An aspartate on a loop of a bacterial DNA-entry nuclease sat at one end of the binding site, near a run of strand and a helix bearing small hydrophobic side chains. The binder was a nanobody, numbered here sequentially along its chain. All structures and outcomes below were computed, not measured.

Target sequence: MTHDIVATISKSDFPETAQHIQDAIKNGHPDIVTISRLKATERRAESLKGIATKKGFDRDEWPMAIFKEGGKGASVRYISPSDNRGAGAAIMHALKGKLKDTRVLFRIID

Starting nanobody: QVQLVESGGGLVQAGGSLRLSCAASGSTFGIVPMGWYRQAPGKQRELVAAITYRGITKYADSVKGRFTLSRDNAKNTVYLQMNSLKPEDTAVYYCNVRSDENYWGQGTQVTVSS

Computed backbone of the complex, before any changes:
Amino acid sequence: MTHDIVATISKSDFPETAQHIQDAIKNGHPDIVTISRLKATERRAESLKGIATKKGFDRDEWPMAIFKEGGKGASVRYISPSDNRGAGAAIMHALKGKLKDTRVLFRIID
Amino acid sequence: QVQLVESGGGLVQAGGSLRLSCAASGSTFGIVPMGWYRQAPGKQRELVAAITYRGITKYADSVKGRFTLSRDNAKNTVYLQMNSLKPEDTAVYYCNVRSDENYWGQGTQVTVSS
Repeated sequence: MTHDIVATISKSDFPETAQHIQDAIKNGHPDIVTISRLKATERRAESLKGIATKKGFDRDEWPMAIFKEGGKGASVRYISPSDNRGAGAAIMHALKGKLKDTRVLFRIID
Repeated sequence: QVQLVESGGGLVQAGGSLRLSCAASGSTFGIVPMGWYRQAPGKQRELVAAITYRGITKYADSVKGRFTLSRDNAKNTVYLQMNSLKPEDTAVYYCNVRSDENYWGQGTQVTVSS
């Protein structure tokens, strides 16, 4: 097995985040990611380097900066703040208490 | 792995109420849809109600207006409030979590006497 846990995201709850993850995976980004919280701020700076803020939008990243596979070269998409921040909070809740180096398979469902 | 603990079934008179609970535990449970299905003897298992992490609900037509599904994300628990119960609501009620696959509880019997 190449992953330890599964995180499942519903398109009904988070349509923009879910679509971005699916598109990123289709374009070669990983669907299995590894928890690595310590360097998240550094990875976020790398992933968003050269990508301007846009009024009314957040810059969503896949893989997320809390994963080892995030950072430079991550897929970035402008999505609504409600979707991005709601999905981020839900993912953080699902991963609460999971240790560094835990491998997470992300799945999108309808 | 997802584990489901159901409670709240029983025998009730027609017109009465019951409240079913299902607590889920597991690695990815906190953001997945949950719900209730039911199966009467000799019938197919049917959806009763489902709720997403954000609280978007869906109900079978036969229970709309009588049943209310709610969710406590801090406890990973869903509650099915069943009001105005009818004998045709008699069934085994199964908690469901929809993740990488469907997970089912063991079922709890609801019996509505006329």

At the outset, the binder's CDR2 hydrogen-bonded to that aspartate, the target's Asp13. CDR1 lay along target residues Ile5 to Ser10 and reached the helix at Ala90 and Ala94, while CDR3 met the target's Val6, Thr8 and Ile109. Each step edited the best design so far, called the parent sequence.

The first step put glutamine in place of Phe29, a CDR1 residue with no steady contact, and tyrosine in place of Asp100, which rested on the target's Val6. The variant behaved as an improved binder in prediction and became the parent sequence. Gln29 hydrogen-bonded to the backbone of Val6, and Tyr100 lay against the target's Arg107. Either edit could have contributed.

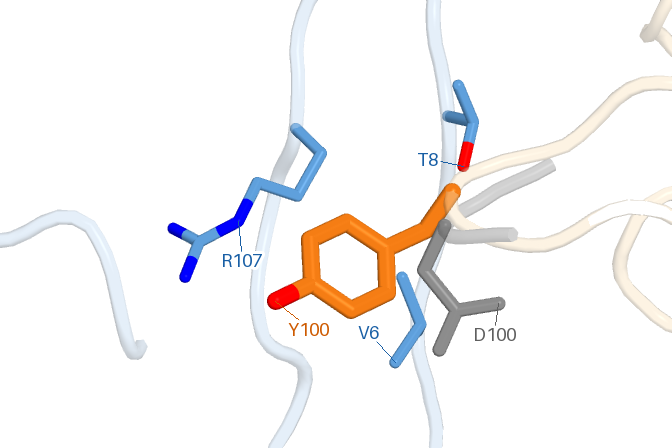
Tyrosine (orange) in place of Asp100 (gray), with target Val6, Thr8 and Arg107 (blue). The close-ups each come from a single predicted structure, whose polar contacts are dashed; the text follows the consensus of the predictions, so the two can differ.

Next came glutamine in place of Ile56, which grazed the target's Ser12 and Asp13, and isoleucine in place of Arg98, which touched the target's Ile109 and hydrogen-bonded to its Asp110 backbone. Predicted binding was far weaker than that of the parent sequence. The variant could not be placed reliably, though losing the arginine's hydrogen bond was one plausible cost.

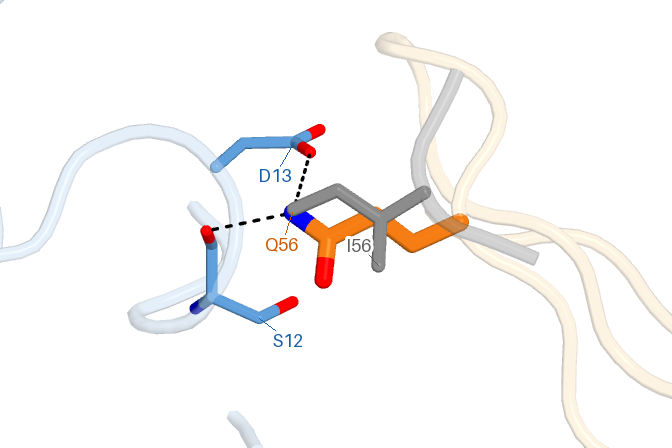
Glutamine in place of Ile56, with target Ser12 and Asp13.

Another step tried methionine in place of the lightly engaged Ile56 and isoleucine in place of Tyr100, the partner of target Arg107. Together they were a large setback for modelled binding. Both new residues kept the old contacts, leaving the drop unexplained.

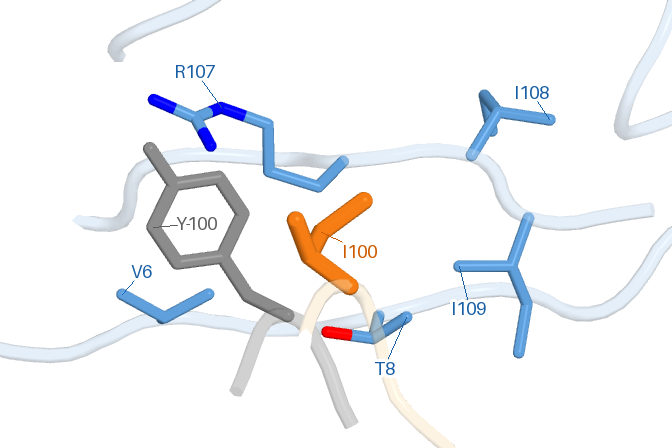
Isoleucine in place of Tyr100, with target Val6, Thr8 and Arg107 to Ile109.

Phenylalanine in place of Gly30, which had no steady contact, was then paired with arginine in place of Ile56, at the edge of the target's loop. The pair was predicted to favor binding and was carried forward. Arg56 hydrogen-bonded to the target's Ser12 backbone, while Phe30 found no lasting partner. A long, positive side chain plausibly suited the area around Asp13, but neither edit was tested alone.

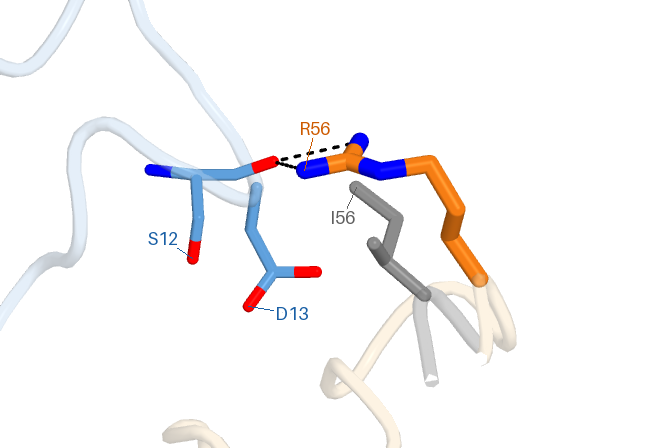
Arginine in place of Ile56, with target Ser12 and Asp13.

Tyrosine in place of Ile31 changed a CDR1 residue nestled among the target's Ile9, Ala90 and Ala94. This variant was modelled as a severely compromised binder. Tyr31 touched the target's Ala90 and His93 instead, and the binder's Tyr53 lost contact with target Phe14 and Ala90. The ring probably fitted poorly between strand and helix and disturbed its neighbors.

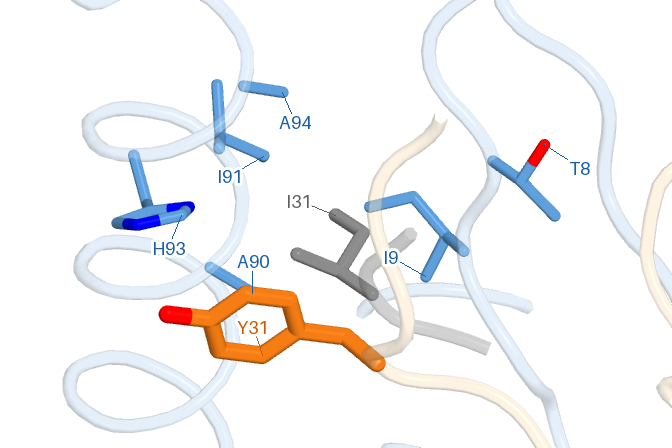
Tyrosine in place of Ile31, with target Thr8, Ile9, Ala90, Ile91, His93 and Ala94.

With tyrosine in place of Ser99, a CDR3 residue hydrogen-bonded to the target's Thr8, computed binding fell far below that of the parent sequence. Tyr99 leaned on Thr8 without the hydrogen bond, and its bulk may have been hard to accommodate.

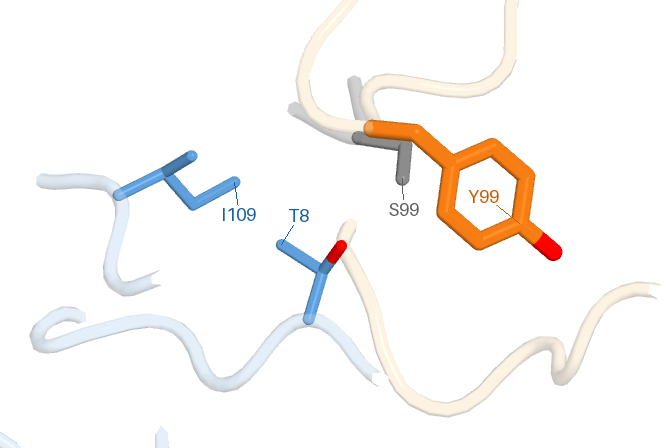
Tyrosine in place of Ser99, with target Thr8 and Ile109.

Phenylalanine in place of Tyr100 removed the hydroxyl from the ring lying on target Arg107. This was a neutral change for predicted binding, and the parent sequence stayed. Phe100 touched the target's Arg107 and Ile109, while the binder's Ser99 lost its hydrogen bond to Thr8. Neither that bond nor the hydroxyl appeared essential.

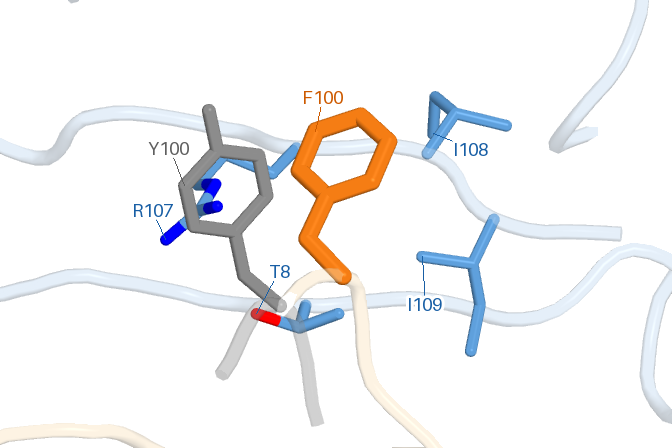
Phenylalanine in place of Tyr100, with target Thr8 and Arg107 to Ile109.

The next step combined phenylalanine in place of Val32, which sat on the target's Thr8, with valine in place of Thr52, which hydrogen-bonded to its Asp13. These edits strongly disfavored binding in the model, and no dependable arrangement emerged. Valine lacks the hydroxyl that served Asp13, and phenylalanine may have crowded the strand.

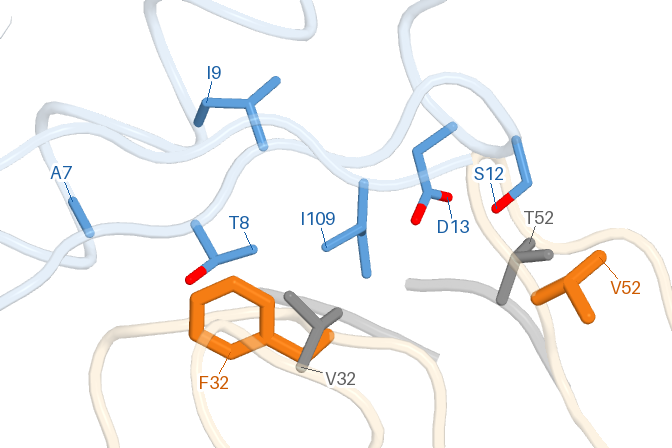
Phenylalanine in place of Val32 and valine in place of Thr52, overlaid on the earlier design's pose, with target Thr8, Ile9, Asp13 and Ile109.

Phenylalanine in place of Ile31, between the target's strand and helix, came with tryptophan in place of Tyr100, beside its Arg107. The result was predicted to be a much poorer binder. Phe31 added contacts with the target's Thr8 and Ile91, and Trp100 still met Arg107. The contacts did not explain the loss, although it echoed the earlier result with a ring at position 31.

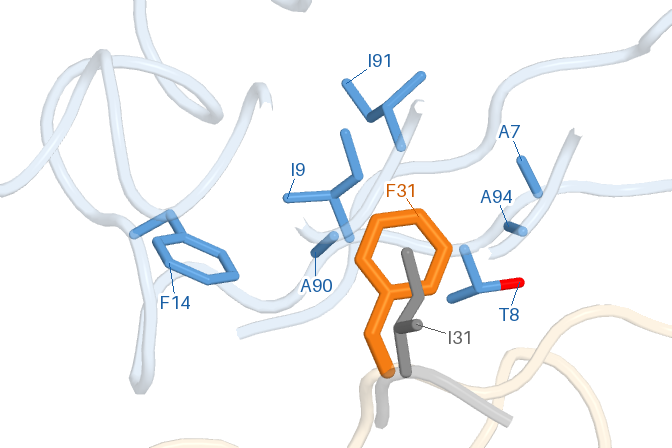
Phenylalanine in place of Ile31, with target Thr8, Ile9, Phe14, Ala90, Ile91 and Ala94.

Then came leucine in place of Pro33, which skimmed the target's Ser10, Ser12, Asp13 and Ile109, and histidine in place of Ser99, the partner of its Thr8. Expected binding was far weaker than for the parent sequence, and the complex was too uncertain to read. Losing proline's rigidity or adding bulk at position 99 could have been responsible.

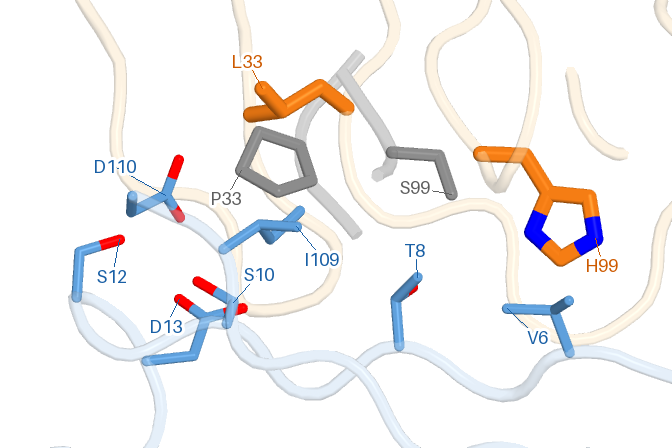
Leucine in place of Pro33 and histidine in place of Ser99, with target Thr8, Ser10, Asp13 and Ile109.

In CDR2, phenylalanine in place of Tyr53 accompanied tyrosine in place of Arg54. Both old residues bonded through their backbones to the target's Asp13 and touched its Phe14, and Arg54 also hydrogen-bonded to its Ser82. The combination was a major predicted setback, with no trustworthy binding geometry. Removing a positive charge near Asp13 may have mattered, but the edits were not separated.

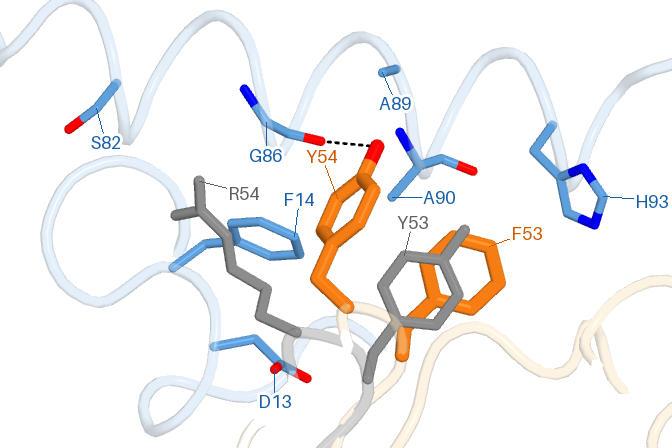
Phenylalanine in place of Tyr53 and tyrosine in place of Arg54, with target Asp13, Phe14, Ser82 and Ala90.

Leucine in place of Ile31, against the target's Ile9 and helix, was tried with asparagine in place of Arg54, which spanned its Asp13, Phe14 and Ser82. The pair disfavored computed binding. Leu31 formed backbone hydrogen bonds with the target's Thr8 and Ser10 but left Ala94, and Asn54 kept Asp13 and Phe14 but not Ser82. The shorter, uncharged asparagine was one possible cause.

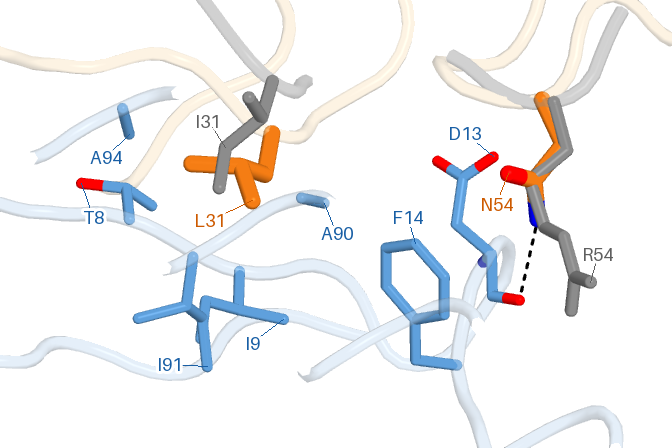
Leucine in place of Ile31 and asparagine in place of Arg54, with target Ile9, Asp13, Phe14, Ala90 and Ala94.

Leucine in place of Val32, on the target's Thr8, was combined with tryptophan in place of Tyr100, on its Arg107. The variant behaved as a compromised binder in the model. Both contacts survived, Trp100 also reached the target's Ile109, and Ser99 lost its hydrogen bond. Extra bulk seemed unhelpful, though the contacts gave no clear cause.

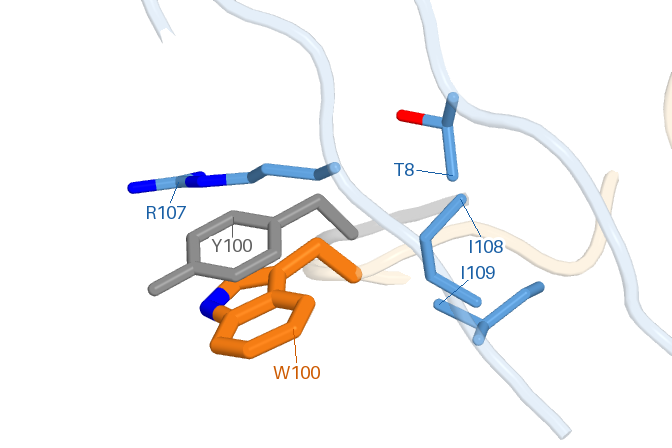
Tryptophan in place of Tyr100, with target Thr8 and Arg107 to Ile109.

Aspartate in place of Tyr100, still against target Arg107, restored the starting residue. Predicted binding was stronger, and this variant became the parent sequence. Asp100 now formed a salt bridge with Arg107, absent at the start, and the binder's Val32 gained contact with target Ser10, although Ser99 lost its bond to Thr8. Charge pairing probably suited the arginine better than a ring did, perhaps helped by the intervening edits.

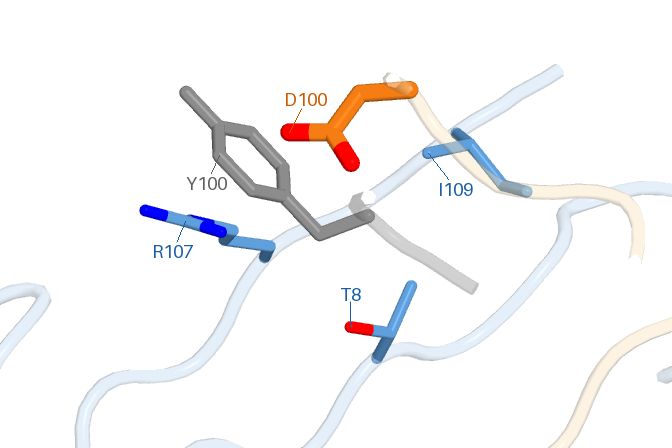
Aspartate in place of Tyr100, with target Thr8, Arg107 and Ile109.

Glycine in place of Val32, by now touching the target's Thr8, Ile9, Ser10 and Ile109, came with threonine in place of Ser99, which only brushed Thr8 and Ile109. Modelled binding was essentially unchanged, and the parent sequence was retained. Gly32 made little contact, while Thr99 settled on Thr8, possibly offsetting the loss.

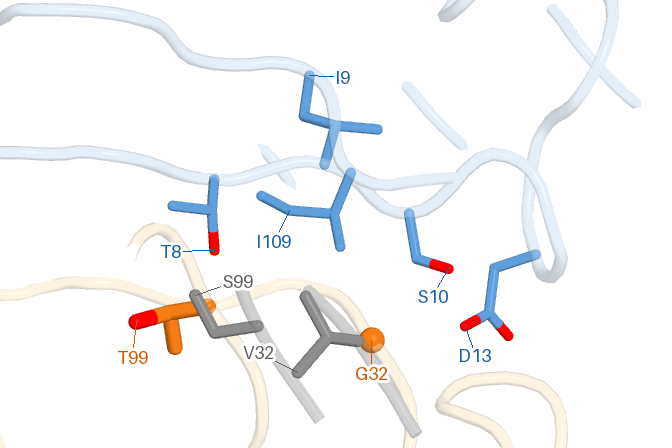
Glycine in place of Val32 and threonine in place of Ser99, with target Thr8 to Ser10, Asp13 and Ile109.

Threonine in place of the lightly touching Ser99 was also paired with glycine in place of Glu101, which had no steady contact. These CDR3 edits were predicted to disfavor binding. Contacts at both positions were unchanged and offered no explanation, though glycine may have loosened the loop.

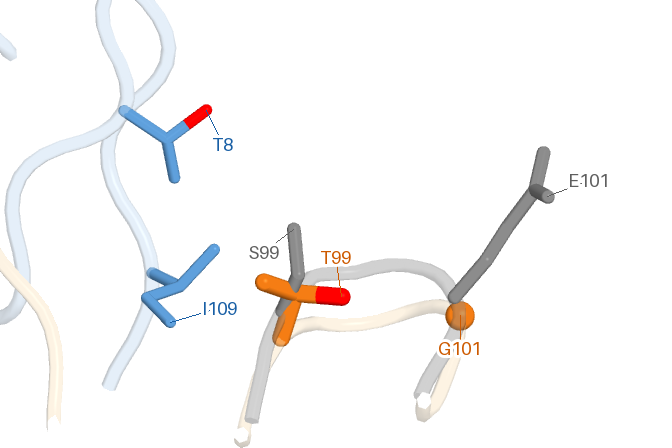
Threonine in place of Ser99 and glycine in place of Glu101, with target Thr8 and Ile109.

The best design overall carried Gln29, Phe30 and Arg56, with Asp100 restored. It was predicted to bind far better than the starting nanobody, through a confidently modelled interface.

Final sequence: QVQLVESGGGLVQAGGSLRLSCAASGSTQFIVPMGWYRQAPGKQRELVAAITYRGRTKYADSVKGRFTLSRDNAKNTVYLQMNSLKPEDTAVYYCNVRSDENYWGQGTQVTVSS

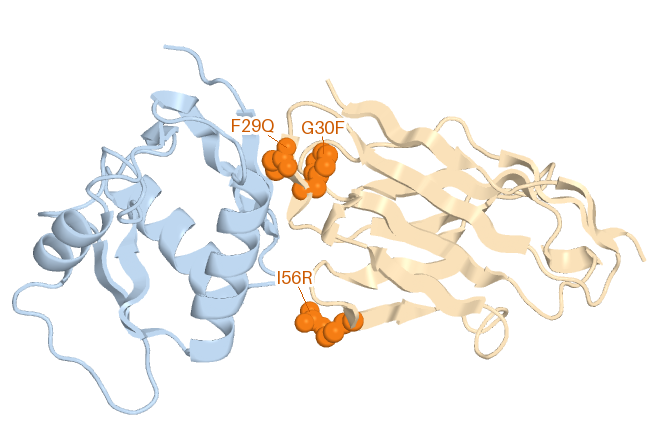
The final complex, with the target pale blue, the binder pale orange and side chains that differ from the start as orange spheres.

Against this target, the predictions favored a CDR1 that paired backbone to backbone with the target's Val6, Thr8 and Ser10, using binder Ser27, Gln29 and Ile31. They favored a branched aliphatic residue at position 31, between strand and helix, and small residues at 32 and 99. Around the target's Asp13, the favored CDR2 kept the Thr52 hydroxyl, the Tyr53 ring and arginines at 54 and 56, although these were only tested in paired edits. In CDR3, the predictions favored Arg98 reaching the target's Asp110 backbone and, most directly, an acidic residue at 100 facing its Arg107. They argued against rings at 31 and 99 and, less certainly, against enlarging Val32, replacing Pro33 or removing the polar groups that served the target's aspartate loop.